# Designing a minibinder against HspQ

The target is the bacterial heat shock protein HspQ.

Target sequence: MFAPGQLIQHLRFGYRGVIMDVDPTFQLTDEWYEQVARSRPPRDKPWYHVLVHDSDAITYVAERNLASDPSQEPIRHPVLSQFFDEFRDGRYCSSRSIN

Starting binder sequence: MISLSELLRAFIAAFRRARRSGRRRDWRRAFRLLVELQFRAARSRDEDERARVAQEAHEARARFFSGFARTGRAADIARAFDYDPRLND

The predicted pose of the binder on its target:
């Protein structure tokens, strides 16, 4: 299970990113799942909102398709500073209250 | 059912709110609207509407992300909304 600020790698598509937020279970529609979640990952496990490295994309991804990012390098994303204000020991942290 | 244009405007409003507040709940709402917009745009059969929405989205993204790596072109709705099924899953 990943937490906000953790760096991850998408195992199917290879992109890096940082966890922005966590849904304990799948929260979009059945129709979206049928059309978009092509690997058919479990809905009863966590899904994550991810800020994609070197992109303005924010993606919704299943836990099964993620691993810890082995590089531990910083992420570039246009809204990163909205959520985090420090990068330390391979993860992002915030001194603010988390909503 | 609201139109693609109405859904885009709802997303833009939610995005502006999220940027002002910085709250994760506001970003979650903006994100859910973006995903819904991307999903409906990919399934729309009205090519003229898709083209208009793609252009408006491209212009909005350019304003929001000025100076950062900008992607997508007006005629590519998937790039304008960063819709690629391989990125979500």
């Amino acid at each position: 299970m990943f937490a906000p600020g953790q760096l991850i790698q998408h195992l199917r598509f290879g992109y890096r990113g940082v966890i922005m937020d966590v849904d304990p279970t799948f929260q979009l529609t059945d129709e979206w799942y049928e059309q978009v979640a092509r690997s058919r990952p479990p809905r009863d496990k966590p899904w994550y909102h991810v800020l994609v490295h070197d992109s303005d994309a924010i993606t919704y991804v299943a836990e099964r398709n993620l691993a810890s990012d082995p590089s531990q390098e910083p992420i570039r994303h246009p809204v990163l500073s909205q959520f985090f204000d420090e990068f330390r020991d391979g993860r992002y942290c915030s001194s603010r209250s988390i909503n | 059912m609201i139109s693609l244009s109405e859904l885009l405007r709802a997303f833009i409003a939610a995005f502006r709110r999220a940027r002002r507040s910085g709250r994760r709940r506001d970003w979650r709402r903006a994100f859910r609207l973006l995903v819904e917009l991307q999903f409906r745009a990919a399934r729309s059969r009205d090519e003229d509407e898709r083209a208009r929405v793609a252009q408006e989205a491209h212009e909005a993204r350019a304003r929001f992300f000025s100076g950062f790596a900008r992607t997508g072109r007006a005629a590519d709705i998937a790039r304008a909304f960063d819709y690629d099924p391989r990125l979500n899953d």

Every structure here is computed, and every statement about binding rests on a prediction rather than a measurement.

## Variant 1

The binder mutations Arg24Phe + Arg32Leu are disfavored by the calculation. In the parent, here the starting design, both arginines lie in helix 2: Arg24 rests against target Phe83, Ile98 and Asn99, while Arg32 grazes target Gln27 and Leu28. The variant cannot be placed reliably on the target, so its contacts offer no explanation.

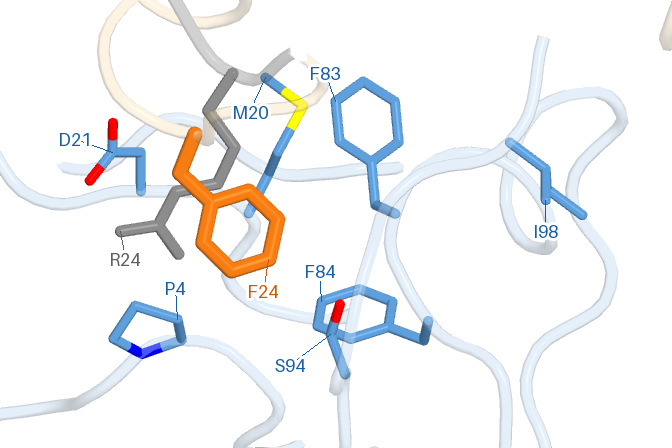
Arg24Phe near target Asp21, Phe83 and Ile98, with the old side chain gray, the new one orange and target residues blue. Dashes in these pictures mark polar contacts in a single prediction; the description keeps to bonds found in a majority of the models.

## Variant 2

Arg24Trp + Phe31Asp + Phe65Trp scores below the parent. The binding geometry is again uncertain. Phe31, in helix 2, normally lies against target His49, Ile58, Thr59 and Tyr60, where a carboxylate is plausibly a poor substitute. The changes to Arg24 and to Phe65, a loop residue touching target Asp56 and Pro78, may also contribute.

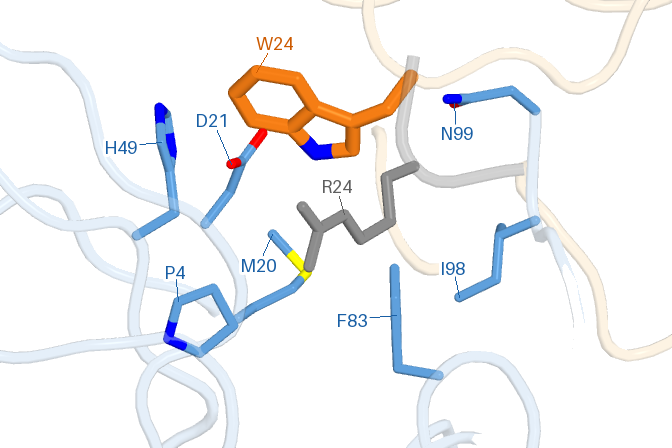
Arg24Trp near target Phe83, Ile98 and Asn99.

## Variant 3

Ser3Pro + Ala80Ser is strongly favored by the calculation and becomes the parent. Position 3 makes no lasting target contact either way. In helix 4, Ser80 supplies a hydroxyl that hydrogen-bonds to target Asp56, which alanine's methyl cannot do. Binder Arg32 also gains a salt bridge to target Asp23. These polar links may explain the gain, although neither mutation is tested alone.

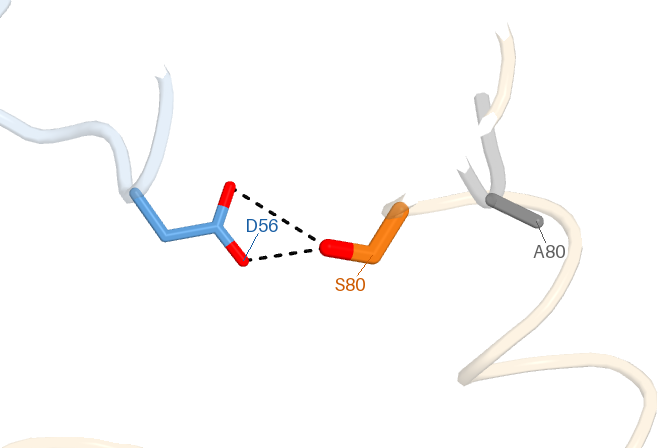
Ala80Ser beside target Asp56.

## Variant 4

Met1Arg + Val35Ile + Asn88Ser is predicted to be beneficial and is carried forward. Arg1 turns a glancing contact with target Glu31 into a salt bridge. Ile35, in helix 2, keeps target Trp32 and exchanges Leu28 for Tyr60. In the terminal loop, Ser88 preserves asparagine's hydrogen bond to the target Tyr60 backbone. The credit cannot be divided among them.

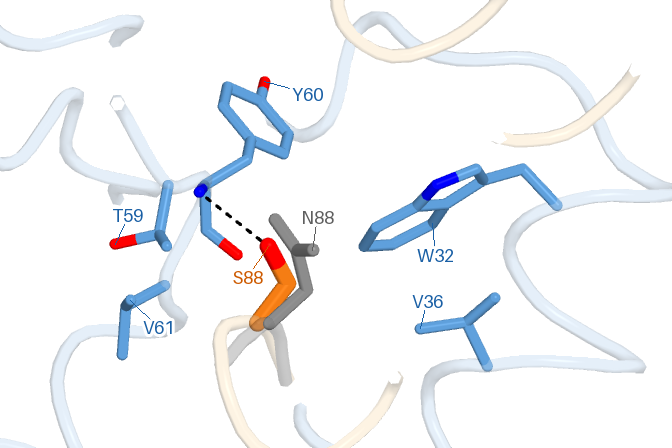
Asn88Ser among target Trp32, Thr59 and Tyr60.

## Variant 5

Phe65Gln + Pro85Ala scores far below the parent. Phe65 lies against target Val79 and Gln82 in this parent, whereas the polar glutamine finds no steady partner. Ala85, in helix 4, meets target Val36 more fully than proline does, apparently too little to offset the lost aromatic packing.

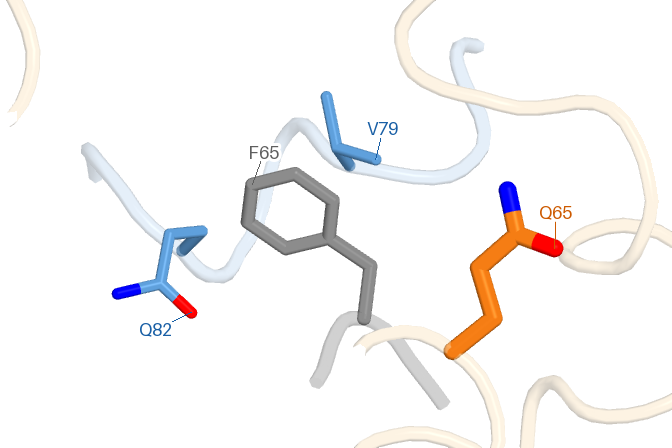
Phe65Gln near target Val79 and Gln82.

## Variant 6

Gly22Tyr + Arg86Leu is computed to be highly unfavorable. Tyr22 reaches from a loop to hydrogen-bond with target Arg96, but Leu86, in helix 4, gives up most of arginine's contact with target Phe13. Binder Arg28 also loses its salt bridge to target Asp23. A new hydrogen bond need not improve the interface as a whole.

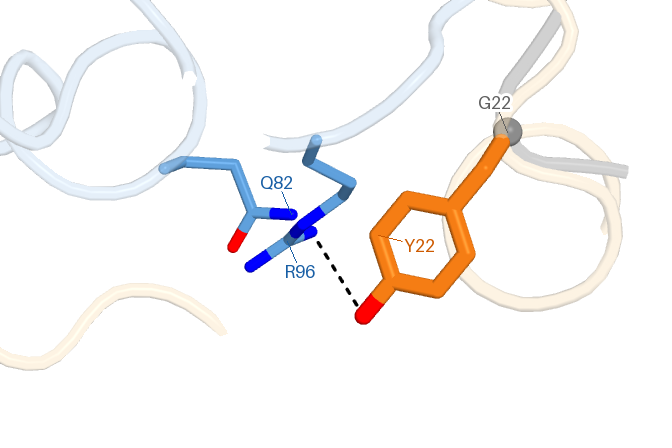
Gly22Tyr near target Gln82 and Arg96.

## Variant 7

The calculation disfavors Phe64Lys + Arg86Val + Leu87Asn. Val86 still touches target Phe13, and Asn87 keeps the main-chain hydrogen bond to target Tyr15. Lys64, in helix 3, abandons phenylalanine's contact with target Gln82, and the bond from binder Ser80 to target Asp56 disappears. Either loss could matter.

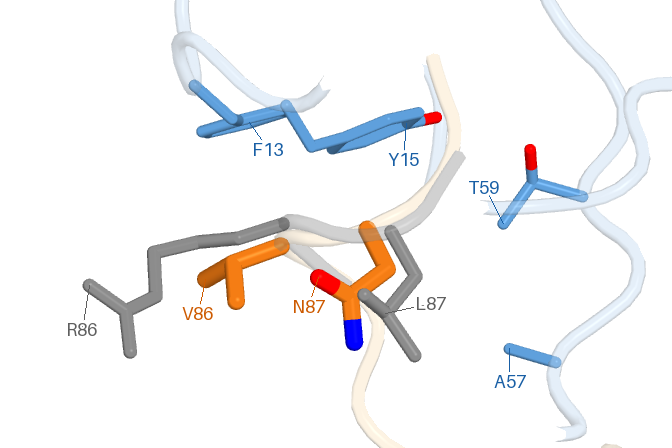
Leu87Asn + Arg86Val near target Phe13 and Tyr15.

## Variant 8

Arg28Lys + Arg32Glu is predicted to be strongly deleterious. Lys28, in helix 2, retains arginine's salt bridges to target Asp21 and Asp23. Glu32, however, replaces a salt bridge to target Asp23 with a close approach of two negative charges. Repulsion at this acidic patch is the likeliest cause.

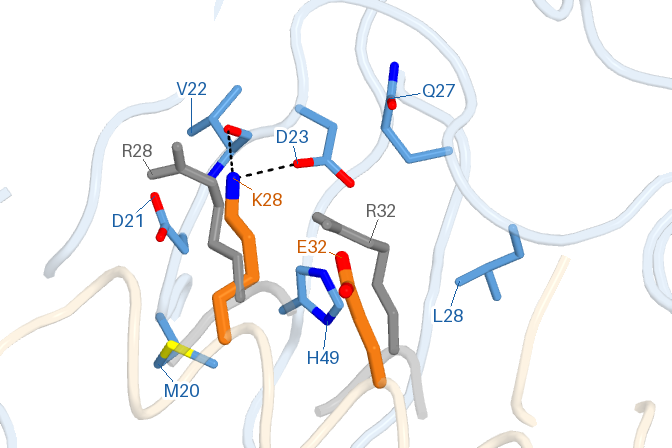
Arg28Lys + Arg32Glu facing target Asp21 and Asp23.

## Variant 9

Phe39Tyr + Ser80Leu + Pro85Met falls far below the parent in the calculation. Tyr39, in helix 2, adds a hydrogen bond to target Glu31 but leaves target Val36, which Met85 now contacts. Leu80 touches target Val79 and cannot hydrogen-bond to Asp56. The result fits a role for the Ser80 hydroxyl without isolating it.

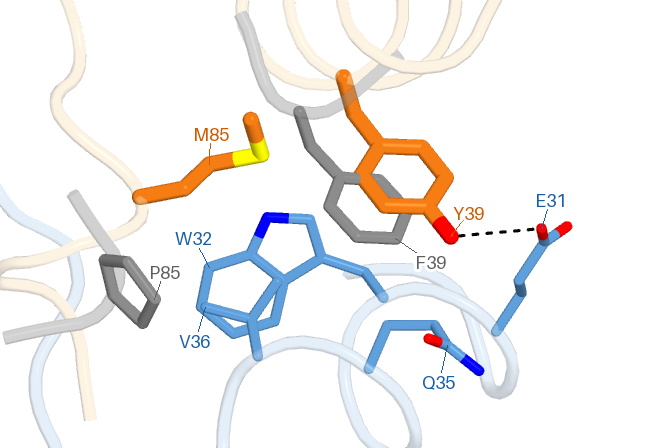
Phe39Tyr + Pro85Met near target Glu31, Trp32, Gln35 and Val36.

## Variant 10

Arg32Pro + Arg86Ala is heavily disfavored by the calculation. Pro32 forfeits the salt bridge to target Asp23 and the packing against Gln27 and Leu28, while Ala86 scarcely reaches target Phe13. Proline lacks a backbone NH and may distort helix 2, which would explain why nearby binder Arg28 also loses contacts.

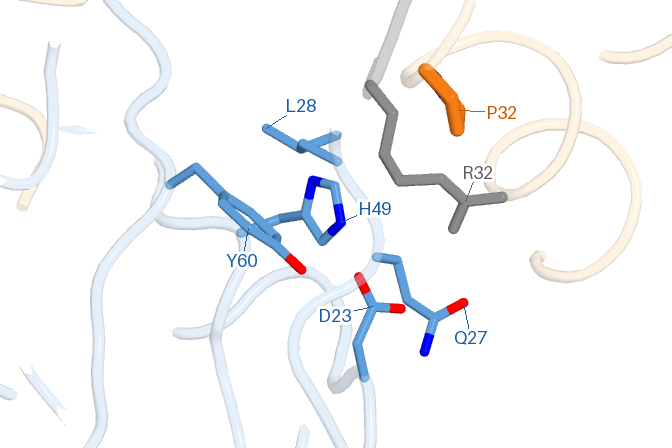
Arg32Pro near target Asp23, Gln27 and Leu28.

## Variant 11

Ile35His + Phe68Leu + Asp84Ser scores above the parent and replaces it. Isoleucine touches target Trp32 and Tyr60; His35 instead fits against Leu28, Ile58, Thr59 and Tyr60 and hydrogen-bonds to target His49. Its polar ring appears to suit this mixed surface. In helix 4, Ser84 bonds to the target Ile58 backbone, where aspartate had no steady partner. The loop residue Leu68 keeps target Pro78 but relinquishes Asp56 and Val79. The new hydrogen bonds plausibly outweigh the lost contacts.

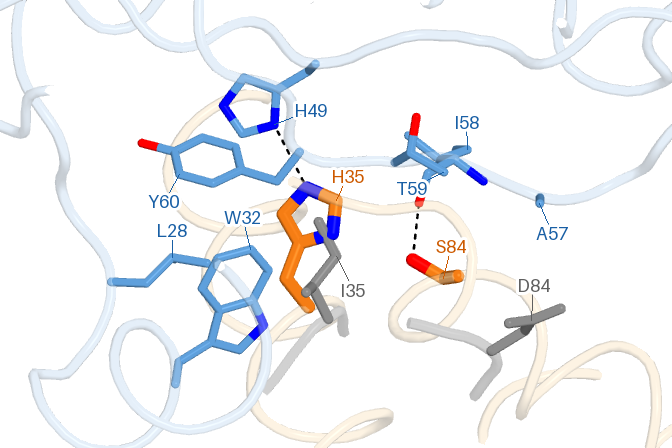
Ile35His + Asp84Ser near target His49, Ile58, Thr59 and Tyr60.

## Variant 12

His58Tyr + Arg73Thr is predicted to be neutral, and the parent stays. Neither position, one in helix 3 and one in a loop, engages the target steadily before or after mutation, which probably accounts for the tolerance.

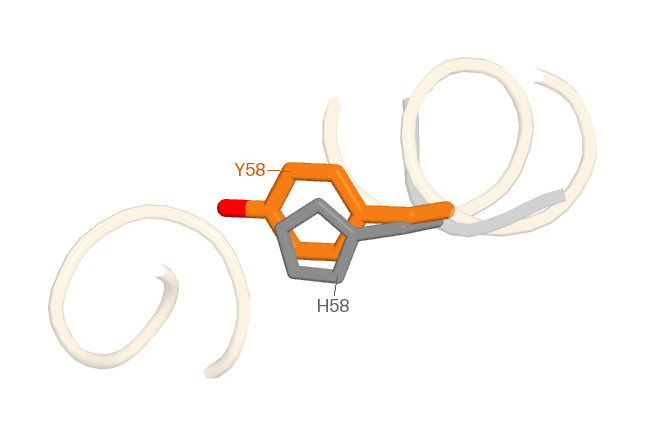
His58Tyr, with no target residue close enough to draw.

## Variant 13

Glu36Ile + Gly67Trp + Asp89Ile is computed to be very unfavorable. Ile36, in helix 2, loses glutamate's hydrogen bonds to target Thr29. The C-terminal Ile89 keeps main-chain bonds to target His10 and Asn65, but loses aspartate's salt bridge to Arg12 and its bonds to Arg38, Ser39 and Tyr60. Added loop packing between Trp67 and target Pro78 seems a poor exchange for these polar networks.

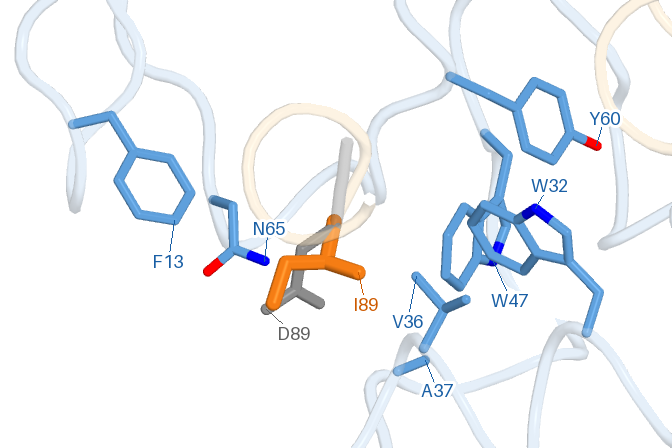
Asp89Ile among target Phe13, Val36, Ala37 and Asn65.

## Variant 14

Arg9Ala + Arg50Lys + Pro85Ile scores about level with the parent and is not kept. Positions 9 and 50, in helices 1 and 3, have no lasting target contacts. Ile85 meets target Val36 more fully than proline, with no evident net benefit.

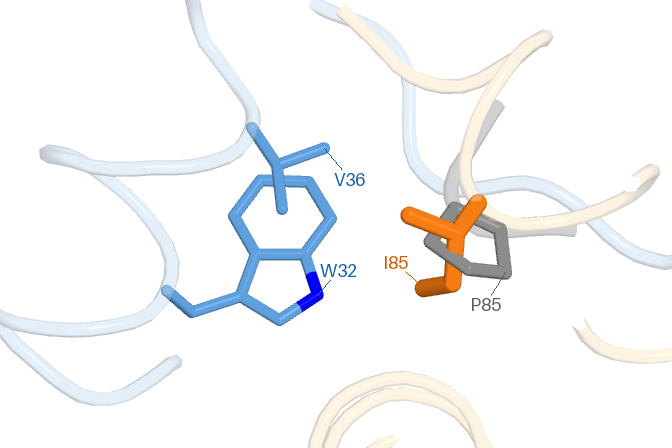
Pro85Ile beside target Trp32 and Val36.

## Variant 15

Phe11Met + Trp27Tyr + Pro85Ile is neither favored nor disfavored, so the parent remains. Position 11 stays out of the interface, and Ile85 again touches target Val36. Tyr27, in helix 2, preserves tryptophan's packing on target Phe83 and adds a hydrogen bond to Gln82, suggesting that either aromatic residue can serve.

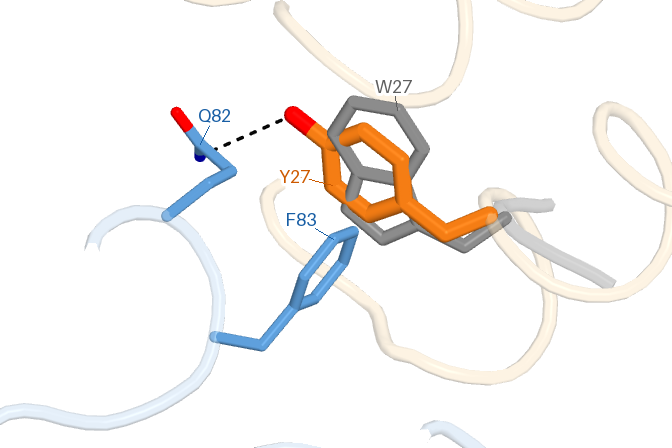
Trp27Tyr against target Gln82 and Phe83.

## Variant 16

Arg23His + Arg32Tyr + Ser84Lys is predicted to be severely deleterious. Loop position 23 only brushes the target as either residue. Tyr32 gains packing but substitutes a hydrogen bond for the salt bridge to target Asp23. Lys84 loses serine's bond to the target Ile58 backbone, and binder His35 loses its bond to target His49. The added packing apparently cannot compensate.

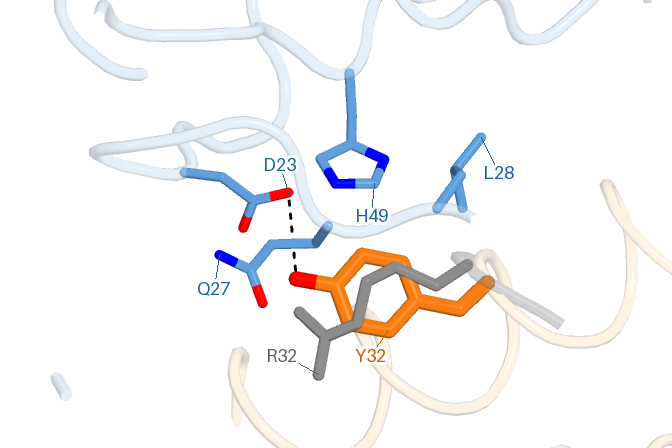
Arg32Tyr among target Asp23, Gln27, Leu28 and His49.

## Variant 17

Glu36Gly + Phe65Glu + Ser84Gly scores far below the parent. Gly36 surrenders contacts with target Leu28, Thr29 and Trp32; Glu65 leaves target Val79, Gln82 and Phe83; and Gly84 loses the hydrogen bond to target Ile58. Each loss could contribute, as could glycine's tendency to destabilize helices.

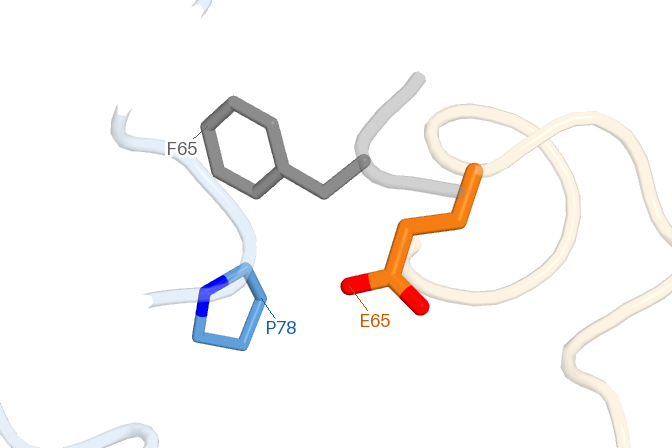
Phe65Glu near target Pro78, with the old binder overlaid on the new pose.

## Variant 18

The calculation finds Arg86Val + Leu87Tyr + Asp89Glu roughly neutral, and it is not adopted. Val86, like arginine in this parent, only grazes target Phe13. Tyr87 packs against target Phe13 and keeps the main-chain bond to Tyr15. Glu89 preserves aspartate's salt bridge to target Arg12 and its hydrogen bonds, suggesting that the carboxylate matters more than side-chain length.

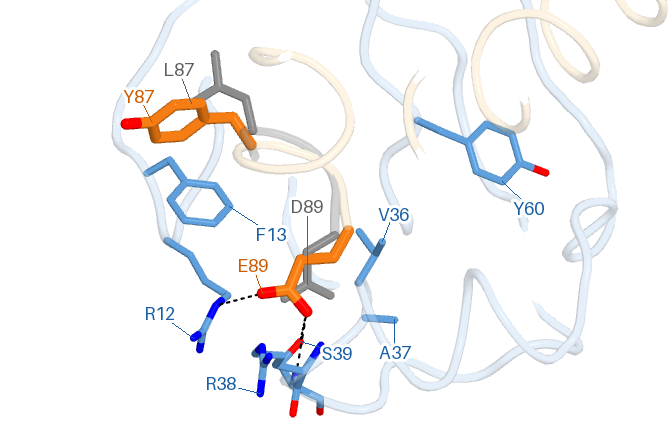
Asp89Glu + Leu87Tyr near target Arg12, Phe13, Arg38 and Ser39.

## What the predictions favor

The best design is variant 11, which also inherits the mutations of variants 3 and 4. It scores far above the starting design, and its interface is modeled with confidence.

Final binder sequence: RIPLSELLRAFIAAFRRARRSGRRRDWRRAFRLLHELQFRAARSRDEDERARVAQEAHEARARFFSGLARTGRAADIARSFDYSPRLSD

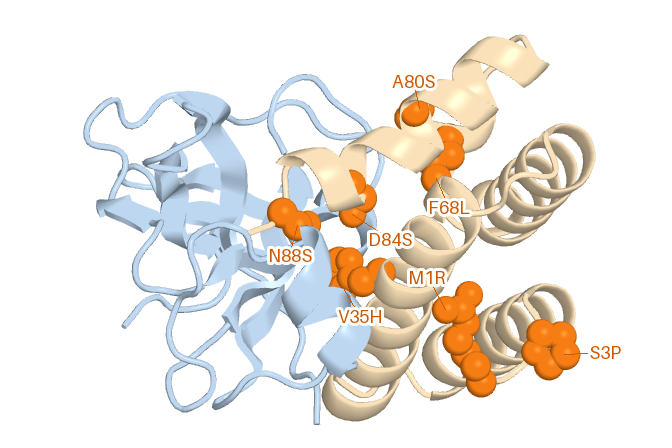
The final complex, with the target pale blue, the binder pale orange and side chains that differ from the start as orange spheres.

Because mutations always come in groups, preferences at single positions are inferences. The predictions favor positive charge facing the target's acidic residues: binder Arg24 and Arg28 at Asp21, Arg32 at Asp23, and Arg1 at Glu31. They also favor aromatic packing, with binder Trp27, Phe31 and Phe65 gathered around target Phe83, and Phe39 against target Trp32 and Val36.

Polar side chains complete the modeled interface. Binder His35 bonds to target His49, and Glu36 to target Thr29. Small hydroxyl-bearing residues suit positions 80, 84 and 88, where serines reach target Asp56 and the backbones of Ile58 and Tyr60. Position 89 appears to need a carboxylate, either aspartate or glutamate, beside target Arg12 and Ser39.

The calculations argue against removing the positive charge at binder position 32, putting polar residues in place of Phe31 or Phe65, and trading the hydrogen bonds at 36, 80, 84 or 89 for bulk or for glycine. Extra packing at position 85 and substitutions at 9, 11, 50, 58 and 73, away from the interface, bring no predicted gain.